The target was diguanylate cyclase.

Target sequence: MFASTASMQSLLQSYFEEMQITPQPAANSNAPKPAAPASTVKITPPAPKPAAAPVKSDRENPSREHWPDEAKRLIETLTRQNRDLKAGVKILQERLAQTENLADSDVLTPTLNRRAFLREVHRAMADCRRYDQQACLVFLDLDGFKFINDTYGHAAGDQALIHVADLLLANTREGDSIGRLGGDEFAILLRHADLASAKVKAMKLEAELNIATFPHKNLFLKVGGSFGVRAFSGQKTAEAWVSEADAAMFLMKKSSR

Starting minibinder: MSEKLRFVLRTSREFLRENPDAILEITPVDDENFMLANVAEHIAFFVRLTREELEEFLREFAK

Computed backbone of the complex, before any changes:
């Protein structure tokens, strides 16, 4: 059984002091950062960069003028057909990218849906195995999401989800992937990250979420989050890795009844 | 004891039982708030605690 009250206080003080190895800077509650740009994870590429210099004209290739008329006509026809096919391929590639973006996007937030997120996890696992790269999954479950829905309505809940997604996007890199896996669950794939760096990122995201507010009507609302991190350690499938990362969150969820 | 704190205690005990090399990390966020992290070799999870909650957690966890 445990020691007296005085011994308990001494133990707590000692434990608290010993455990302060990496102090975090204090964060004041201020206005949130400027709104994150509303960009999806590079599913819908913009139009090509400003037009490349035109291809040099056939005038710079005068040896063609000595070919028989039949060969000249055939080359002109094939050149035109090649040009038309390339243009058609480009149009089809753009339509394919738009269709994949719609199929890969969450219905509400500017994040990947579950299927697309798992595909990115599979790709990252292949890279980790092939190139001995490090990667981590960060799981987020929103605190008080049901309370927001029950108190302020589903429109407020939808705004909370969009707010969280925008915040996650603003605080992650282009090579990272963000998905919404459920009603109030988000996941982040951090490429080229070990557990230590993923912990730092997760703590930063938690701090930003704790400070930021989002407007609903004439109110400013806040939603917190609980985070779990799982490093890639040779898991055989994306589902296994995701399930392991979700398990820490799941234990918390089961216990909150 | 709050429902949150009962959950954190149970989860932390279970985590340490399942991960014998695991540690608890406590990082101050500000004067009133702390981040409690349960950390093992390949997995971690985090919860924000007030100073009062952290003091009660440490008191109960030492039992």
């Amino acid at each position: 059984m445990f020691a007296s009250t005085a011994s308990m206080q001494s133990l707590l003080q000692s434990y608290f002091e010993e455990m302060q190895i990496t102090p975090q800077p204090a964060a004041n509650s201020n206005a949130p950062k400027p709104a994150a740009p509303a960009s999806t994870v590079k599913i819908t590429p913009p139009a090509p960069k400003p037009a490349a210099a035109p291809v040099k004209s056939d005038r710079e290739n005068p040896s063609r003028e000595h070919w028989p008329d039949e060969a000249k006509r055939l080359i002109e026809t094939l050149t035109r057909q090649n040009r038309d096919l390339k243009a058609g391929v480009k149009i089809l590639q753009e339509r394919l990218a738009q269709t994949e973006n719609l199929a890969d996007s969450d219905v509400l937030t500017p994040t990947l849906n579950r299927r697309a997120f798992l595909r990115e996890v599979h790709r990252a696992m292949a890279d980790c195995r092939r190139y001995d790269q490090q990667a981590c999954l960060v799981f987020l479950d929103l605190d008080g999401f049901k309370f927001i829905n029950d108190t302020y309505g589903h429109a407020a809940g939808d705004q909370a989800l969009i707010h969280v997604a925008d915040l996650l996007l603003a605080n992650t890199r282009e090579g990272d992937s963000i998905g919404r896996l459920g009603g109030d669950e988000f996941a982040i794939l951090l490429r080229h990250a070990d557990l230590a760096s993923a912990k730092v990122k997760a703590m930063k995201l938690e701090a930003e979420l704790n400070i930021a507010t989002f407007p609903h009507k004439n109110l400013f609302l806040k939603v917190g989050g609980s985070f779990g991190v799982r490093a890639f350690s040779g898991q055989k499938t994306a589902e296994a890795w995701v399930s392991e990362a979700d398990a820490a969150m799941f234990l918390m969820k089961k216990s909150s009844r | 004891m709050s429902e949150k704190l009962r959950f954190v205690l149970r989860t932390s005990r279970e985590f340490l039982r399942e991960n014998p090399d695991a540690i608890l990390e406590i990082t101050p966020v500000d004067d009133e708030n702390f981040m409690l992290a349960n950390v093992a070799e390949h997995i971690a999870f985090f919860v924000r605690l007030t100073r009062e909650e952290l003091e009660e957690f440490l008191r109960e966890f030492a039992k």

Every structure and every effect on binding described here was computed, not measured in an experiment.

## Round 1

p.Phe7Leu + p.Arg48Ile changed the binder's first helix and third strand. Phe7 had rested against target Leu251, Met252 and Ser255, while Arg48 formed a salt bridge with target Glu206 and touched Asn210.

This variant was predicted to bind less tightly than the starting design, which remained the baseline. It could not be placed reliably on the target. Losing the aromatic ring, the charge or both could have been responsible.

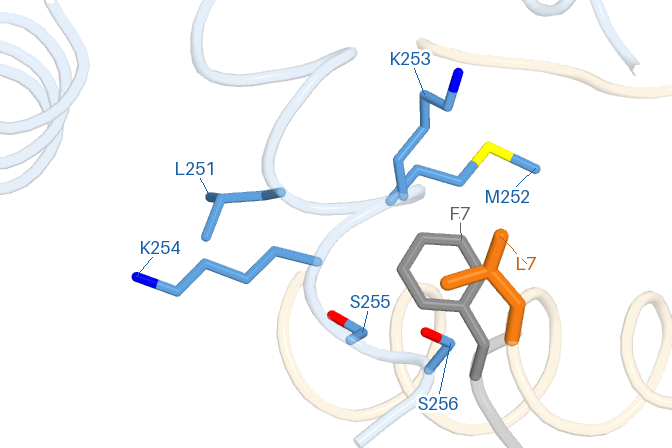
p.Phe7Leu near target Leu251, Met252 and Ser255, with the old side chain gray, the new one orange and target residues blue. These views use one predicted model apiece and draw its polar contacts as dashes; the text goes by what most predictions agree on, which may be fewer bonds.

## Round 2

p.Arg48Asn + p.Lys63Phe replaced the partner of target Glu206 and the binder's last residue, which had no lasting target contact.

With both introduced, the design became a weaker binder in the prediction and was dropped. No dependable complex emerged. A short, neutral asparagine cannot form a salt bridge, a plausible cause, although Phe63 may have contributed.

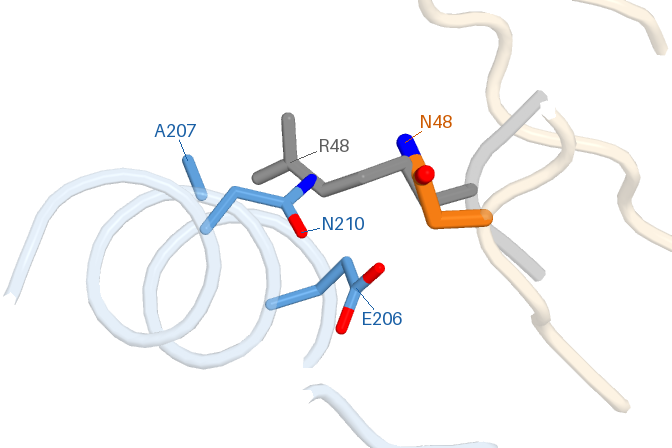
p.Arg48Asn beside target Glu206, Ala207 and Asn210.

## Round 3

p.Glu3Gln + p.Leu58Phe altered both binder helices. Glu3 had grazed target Ser256 and Arg257, and Leu58 lay against target Leu12.

Relative to the baseline, the pair seemed to leave predicted complex formation about the same, and was not kept. The binder repositioned, with Gln3 making no persistent contact and Phe58 still meeting Leu12. That patch apparently accepted either hydrophobic side chain.

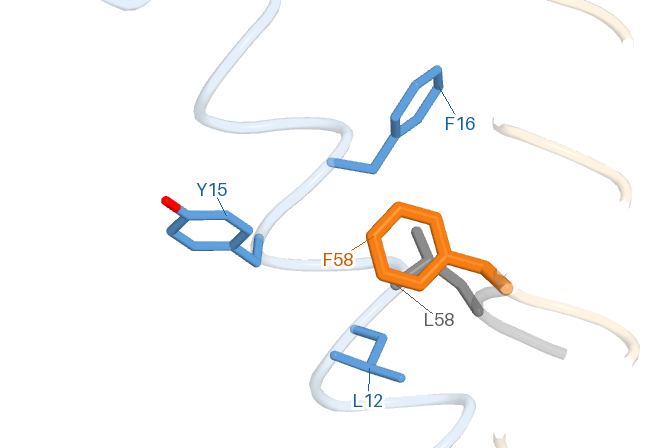
p.Leu58Phe with target Leu12, Tyr15 and Phe16.

## Round 4

p.Glu3Asp + p.Arg48Gln shortened the acid near the target's C-terminus and neutralized the residue paired with target Glu206.

When these were modeled, the complex was destabilized, so the baseline stood. The binding arrangement became uncertain. Glutamine can donate hydrogen bonds but lacks arginine's charge, making it the likelier culprit, though it was not tested separately.

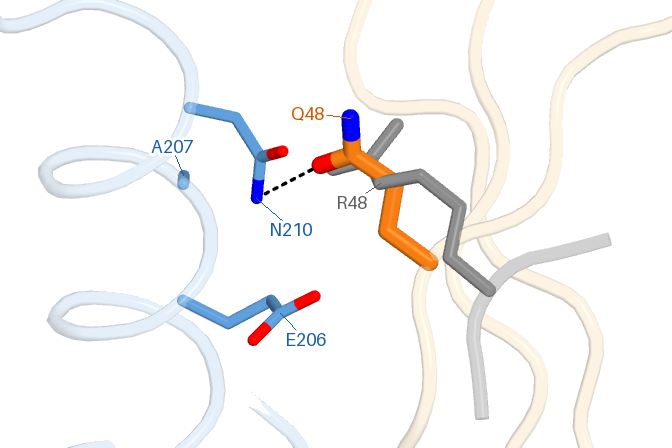
p.Arg48Gln near target Glu206, Ala207 and Asn210.

## Round 5

p.Thr11Gln + p.Ala37Val enlarged residues in the binder's first helix and second strand. Thr11 had only brushed target Leu251 and Met252, and Ala37 had no regular partner.

Adding the pair was expected to tighten binding, and it became the baseline. Gln11 settled against target Leu251, and Val37 lightly touched target Lys199. As the binder moved, Phe7 lost target Leu251 and His42 lost a backbone hydrogen bond to target Arg230. Glutamine's longer reach and valine's preference for strands may each have helped.

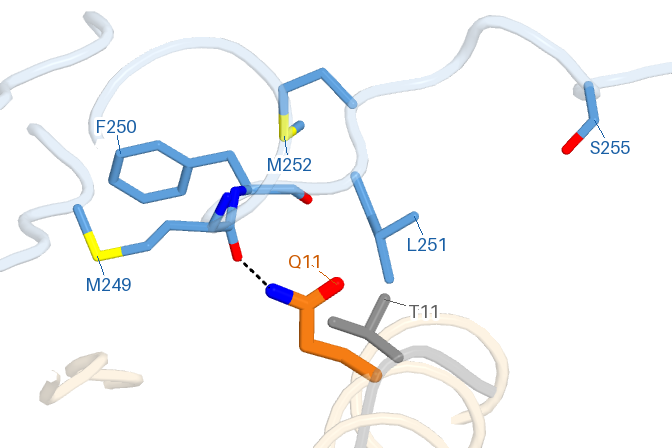
p.Thr11Gln beside target Leu251, Met252 and Ser255.

## Round 6

p.Leu24Ile + p.Arg48Glu changed a first-strand residue with no sustained target contact and reversed the charge facing target Glu206.

This variant was predicted to bind far less tightly than the baseline and was discarded. It had no convincing position on the target. Repulsion between Glu48 and the target's glutamate would explain that, although Ile24 could not be cleared.

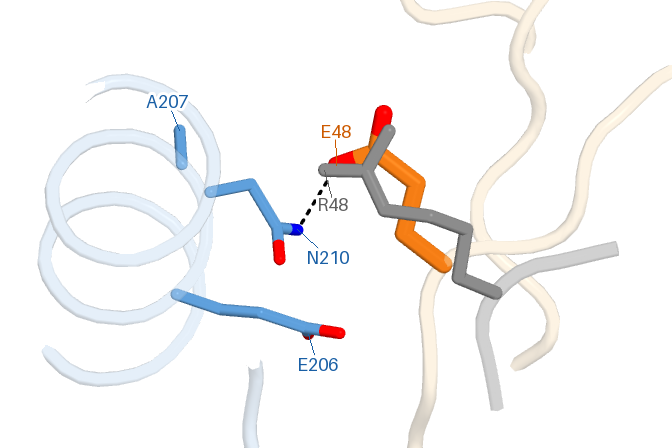
p.Arg48Glu with target Glu206, Ala207 and Asn210.

## Round 7

p.Ala44Asn + p.Ala62Ile replaced two binder alanines. Ala44, in the third strand, had touched target Lys199 and hydrogen-bonded backbone to backbone with target Val229. Ala62, in the second helix, had no stable contact.

Once both were in, the design became a much weaker predicted binder and was set aside. No trustworthy complex was obtained. Asparagine is polar and a poor strand former, so it may have upset the pairing with the target's strand, but Ile62's share was unknown.

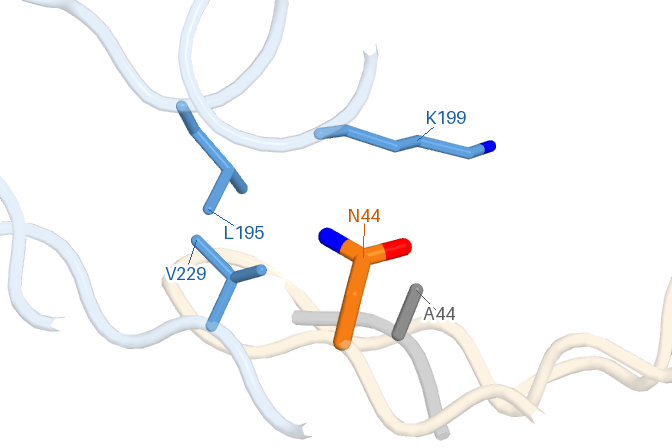
p.Ala44Asn among target Leu195, Lys199 and Val229.

## Round 8

p.Phe45Tyr + p.Leu54Ile affected the binder's third strand and second helix. In the baseline, Phe45 skimmed target Phe227, Gly228 and Met249, while Leu54 had no consistent contact.

The pair appeared to leave predicted complex formation roughly unaffected and was not retained. In an adjusted orientation, Tyr45 leaned on target Met249, Ile54 just reached target Leu12, and binder Phe34 picked up target Phe16. These conservative swaps seemed to rearrange the packing without improving it.

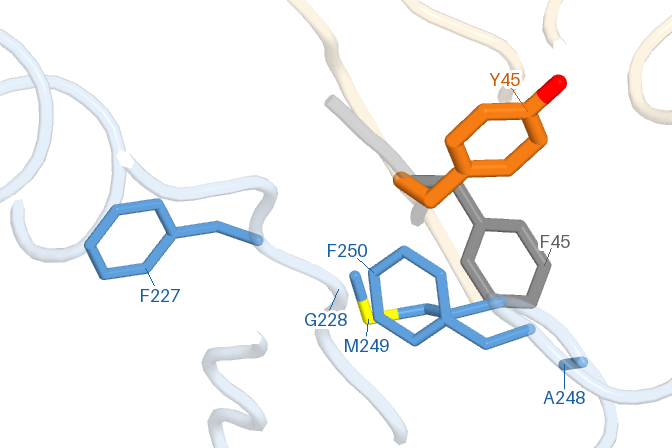
p.Phe45Tyr near target Phe227, Gly228 and Met249.

## Round 9

p.Ala62Arg put a long, charged side chain near the binder's C-terminus, where alanine had not engaged the target.

When it was modeled, the complex was about as stable as before, and the baseline stayed. Arg62 found no lasting partner, although binder His42 regained its backbone hydrogen bond to target Arg230. This tolerance pointed toward Asn44 as the problem in round 7, without proving it.

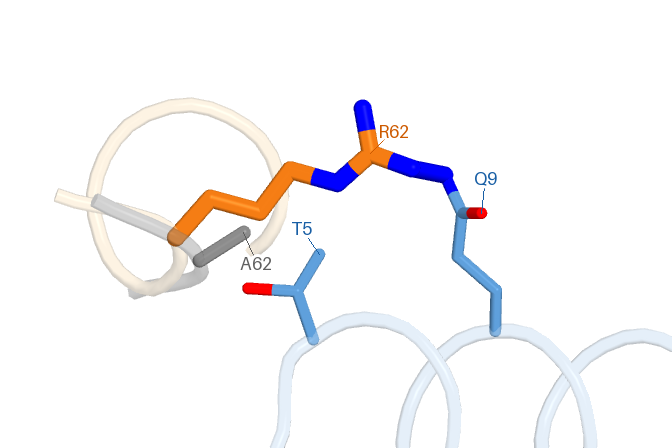
p.Ala62Arg with target Thr5 and Gln9, the old binder overlaid on the new pose.

## Round 10

p.Arg48Lys exchanged one positive residue for another where the binder met target Glu206 and Asn210.

The mutation was expected to weaken binding and was rejected. The binder again lacked a reliable placement, this time with no second mutation involved. Charge alone was apparently insufficient. Arginine's longer reach and flat guanidinium group, which can form paired hydrogen bonds with a carboxylate, probably mattered.

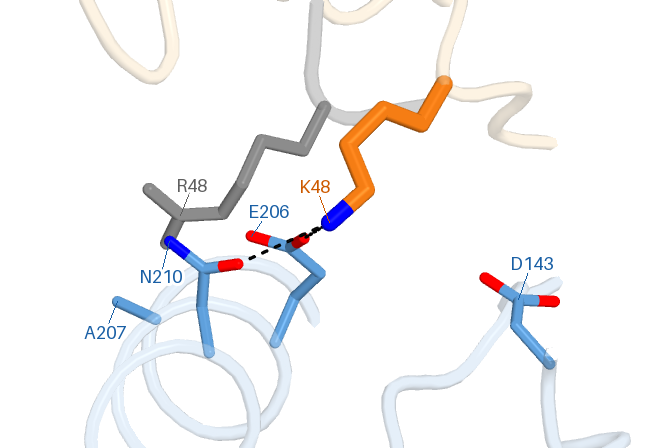
p.Arg48Lys with target Asp143, Glu206 and Asn210.

## Round 11

p.Val39Trp + p.Ala44Met added bulk to the binder's second and third strands. Val39 had lightly touched target Leu195 and Lys199, and Ala44 had met target Lys199 and paired with Val229.

The variant was predicted to bind about as tightly as the baseline and was not adopted. The binder shifted, and Trp39 held no contact. Met44 kept the backbone pairing and nestled against target Leu195, Lys199 and Val229, while binder Phe45 gained target Ser226 and Phe46 gained target Glu206. Position 44 evidently had room, so size was unlikely to have been asparagine's problem.

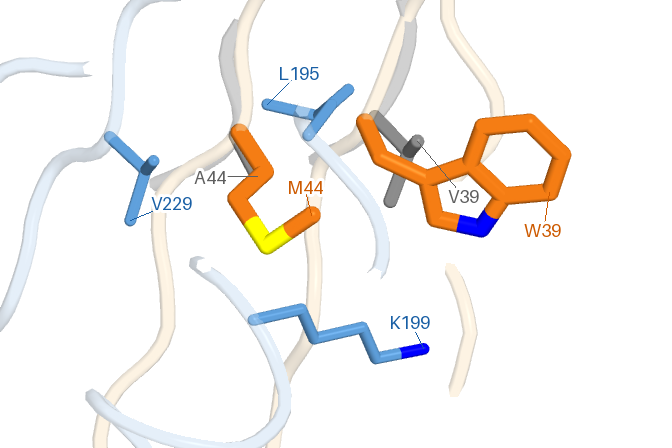
p.Val39Trp + p.Ala44Met around target Leu195, Lys199 and Val229.

## Round 12

p.Val8Ile + p.His42Tyr changed the binder's first helix and the loop before its third strand. Val8 had no regular contact, while His42 shared a backbone hydrogen bond with target Ala231 and touched Ser233.

With these introduced, the design became a tighter predicted binder and the new baseline. The binder reseated, and Tyr42 kept histidine's contacts while adding packing against target Ala231 and a backbone hydrogen bond to Arg230. The larger ring may have steadied this end of the pairing. Ile8 showed no steady contact yet, but could have helped indirectly.

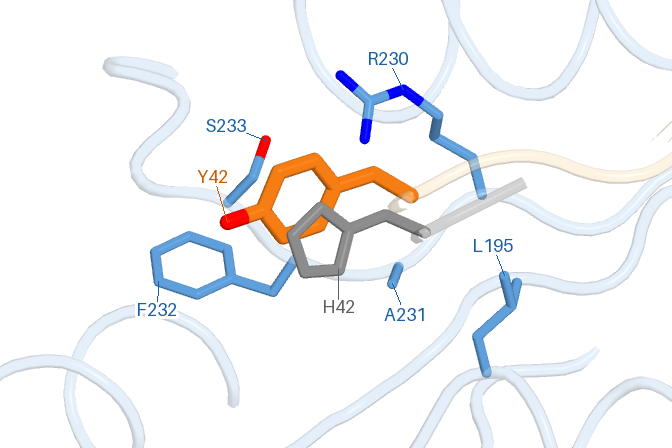
p.His42Tyr beside target Arg230, Ala231 and Ser233.

## Round 13

p.Ile43Arg replaced a hydrophobic residue in the binder's third strand that had lain against target Arg230.

Relative to the baseline, it seemed to strongly disfavor the predicted complex and was abandoned. No credible binding mode remained. It probably traded a strand-favoring side chain, suited to the hydrocarbon part of Arg230, for repulsion between like charges.

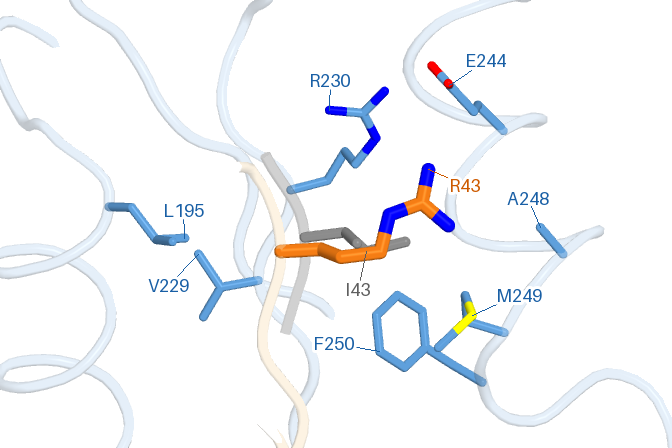
p.Ile43Arg near target Arg230, Glu244 and Ala248.

## Round 14

p.Thr27Val swapped a hydroxyl for a methyl in the binder's first strand, where threonine had contacted target Met203.

When it was modeled, the complex was destabilized, so threonine stayed. Val27 still met Met203, but the binder moved, and its Ile26, Val39 and Leu58 lost target Tyr15, Lys199 and Leu12, respectively. Those losses may have been the cost, though the contacts did not explain the movement.

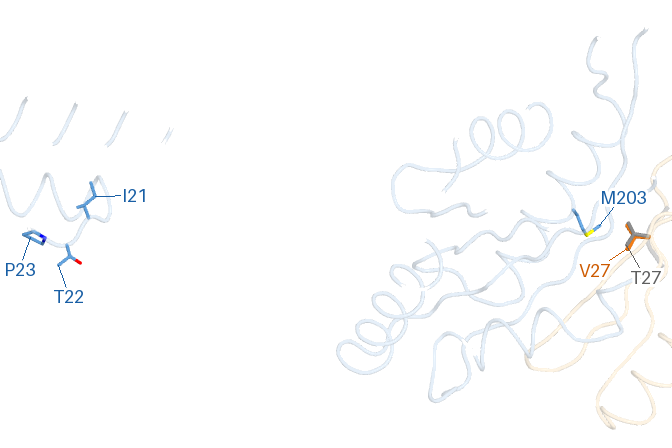
p.Thr27Val with target Ile21, Pro23 and Met203.

## Round 15

p.Met35Phe placed an aromatic ring in the binder's second strand, where methionine had rested on target Glu206.

Adding it was expected to make binding much tighter, and it became the baseline. Phe35 covered both Met203 and Glu206 on the target helix. Binder Val37 gained Met203 and Phe46 gained Glu206, while Thr27 lost Met203, and Val39 and Phe46 lost target Lys199. The broad, rigid ring probably fitted this surface better than a flexible chain.

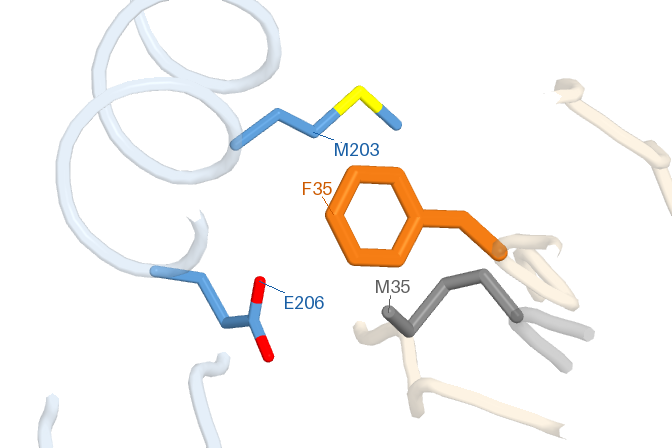
p.Met35Phe against target Met203 and Glu206.

## Round 16

p.Ile23Thr made a first-strand binder residue smaller and more polar. Isoleucine had made no sustained target contact.

Taken alone, this mutation was predicted to bind the target more tightly than the baseline, and it was kept. Thr23 also stayed out of contact, but binder Thr27 recovered target Met203, and Val37 moved from Met203 to target Lys199. The effect was presumably indirect, and the contacts gave no clear cause.

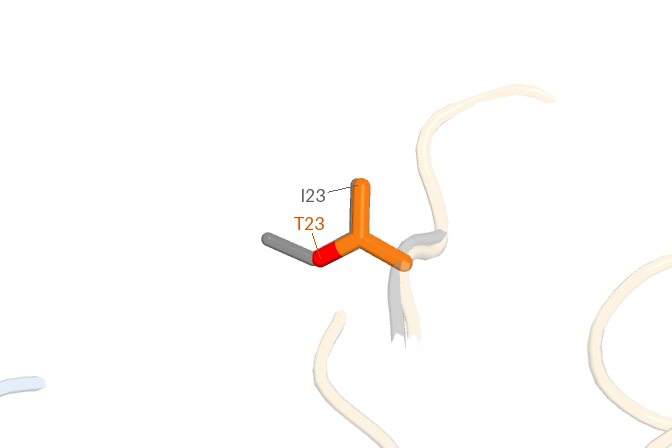
p.Ile23Thr, with the old binder overlaid on the new pose and no target residue close enough to draw.

## The final design and what the target wanted

The best design carried p.Val8Ile + p.Thr11Gln + p.Ile23Thr + p.Met35Phe + p.Ala37Val + p.His42Tyr. Its interface was confidently modeled, with predicted binding far better than at the start.

Final sequence: MSEKLRFILRQSREFLRENPDATLEITPVDDENFFLVNVAEYIAFFVRLTREELEEFLREFAK

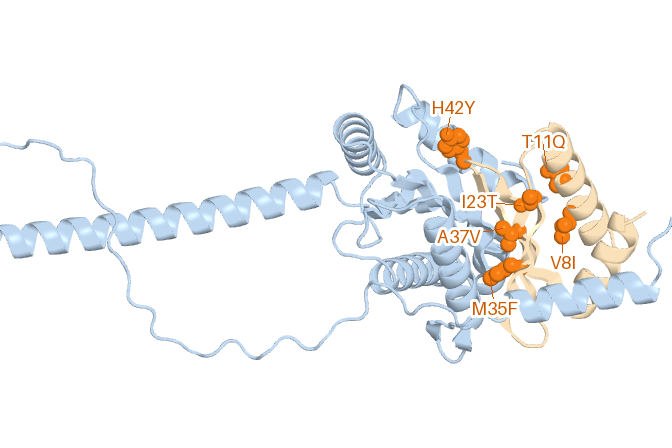
The final complex, with the target pale blue, the binder pale orange and side chains that differ from the start as orange spheres.

The predictions favored a binder strand paired with the target's, held by backbone hydrogen bonds from Tyr42 to target Ala231 and from Ala44 to target Val229. They favored hydrophobic Ile43 against target Arg230, and tolerated alanine or methionine at binder position 44.

Along the target helix bearing Lys199, Met203 and Glu206, the favored binder combined aromatic Phe35 and Phe46 with smaller Thr27 and Val37. Salt bridges flanked these, from binder Glu25 to Lys199 and from Arg48 to Glu206. On the other side of the paired strands, binder Phe7, Ile8, Gln11, Phe45 and Val47 gathered around target Met252. Gln11 also hydrogen-bonded to the backbone of target Leu251, and binder Glu3 formed a salt bridge with target Lys254.

The predictions argued against replacing binder Arg48, even with lysine, and against arginine at 43, valine at 27 and, less certainly, asparagine at 44. The clearest single gain they offered was an aromatic ring at binder position 35, spanning target Met203 and Glu206.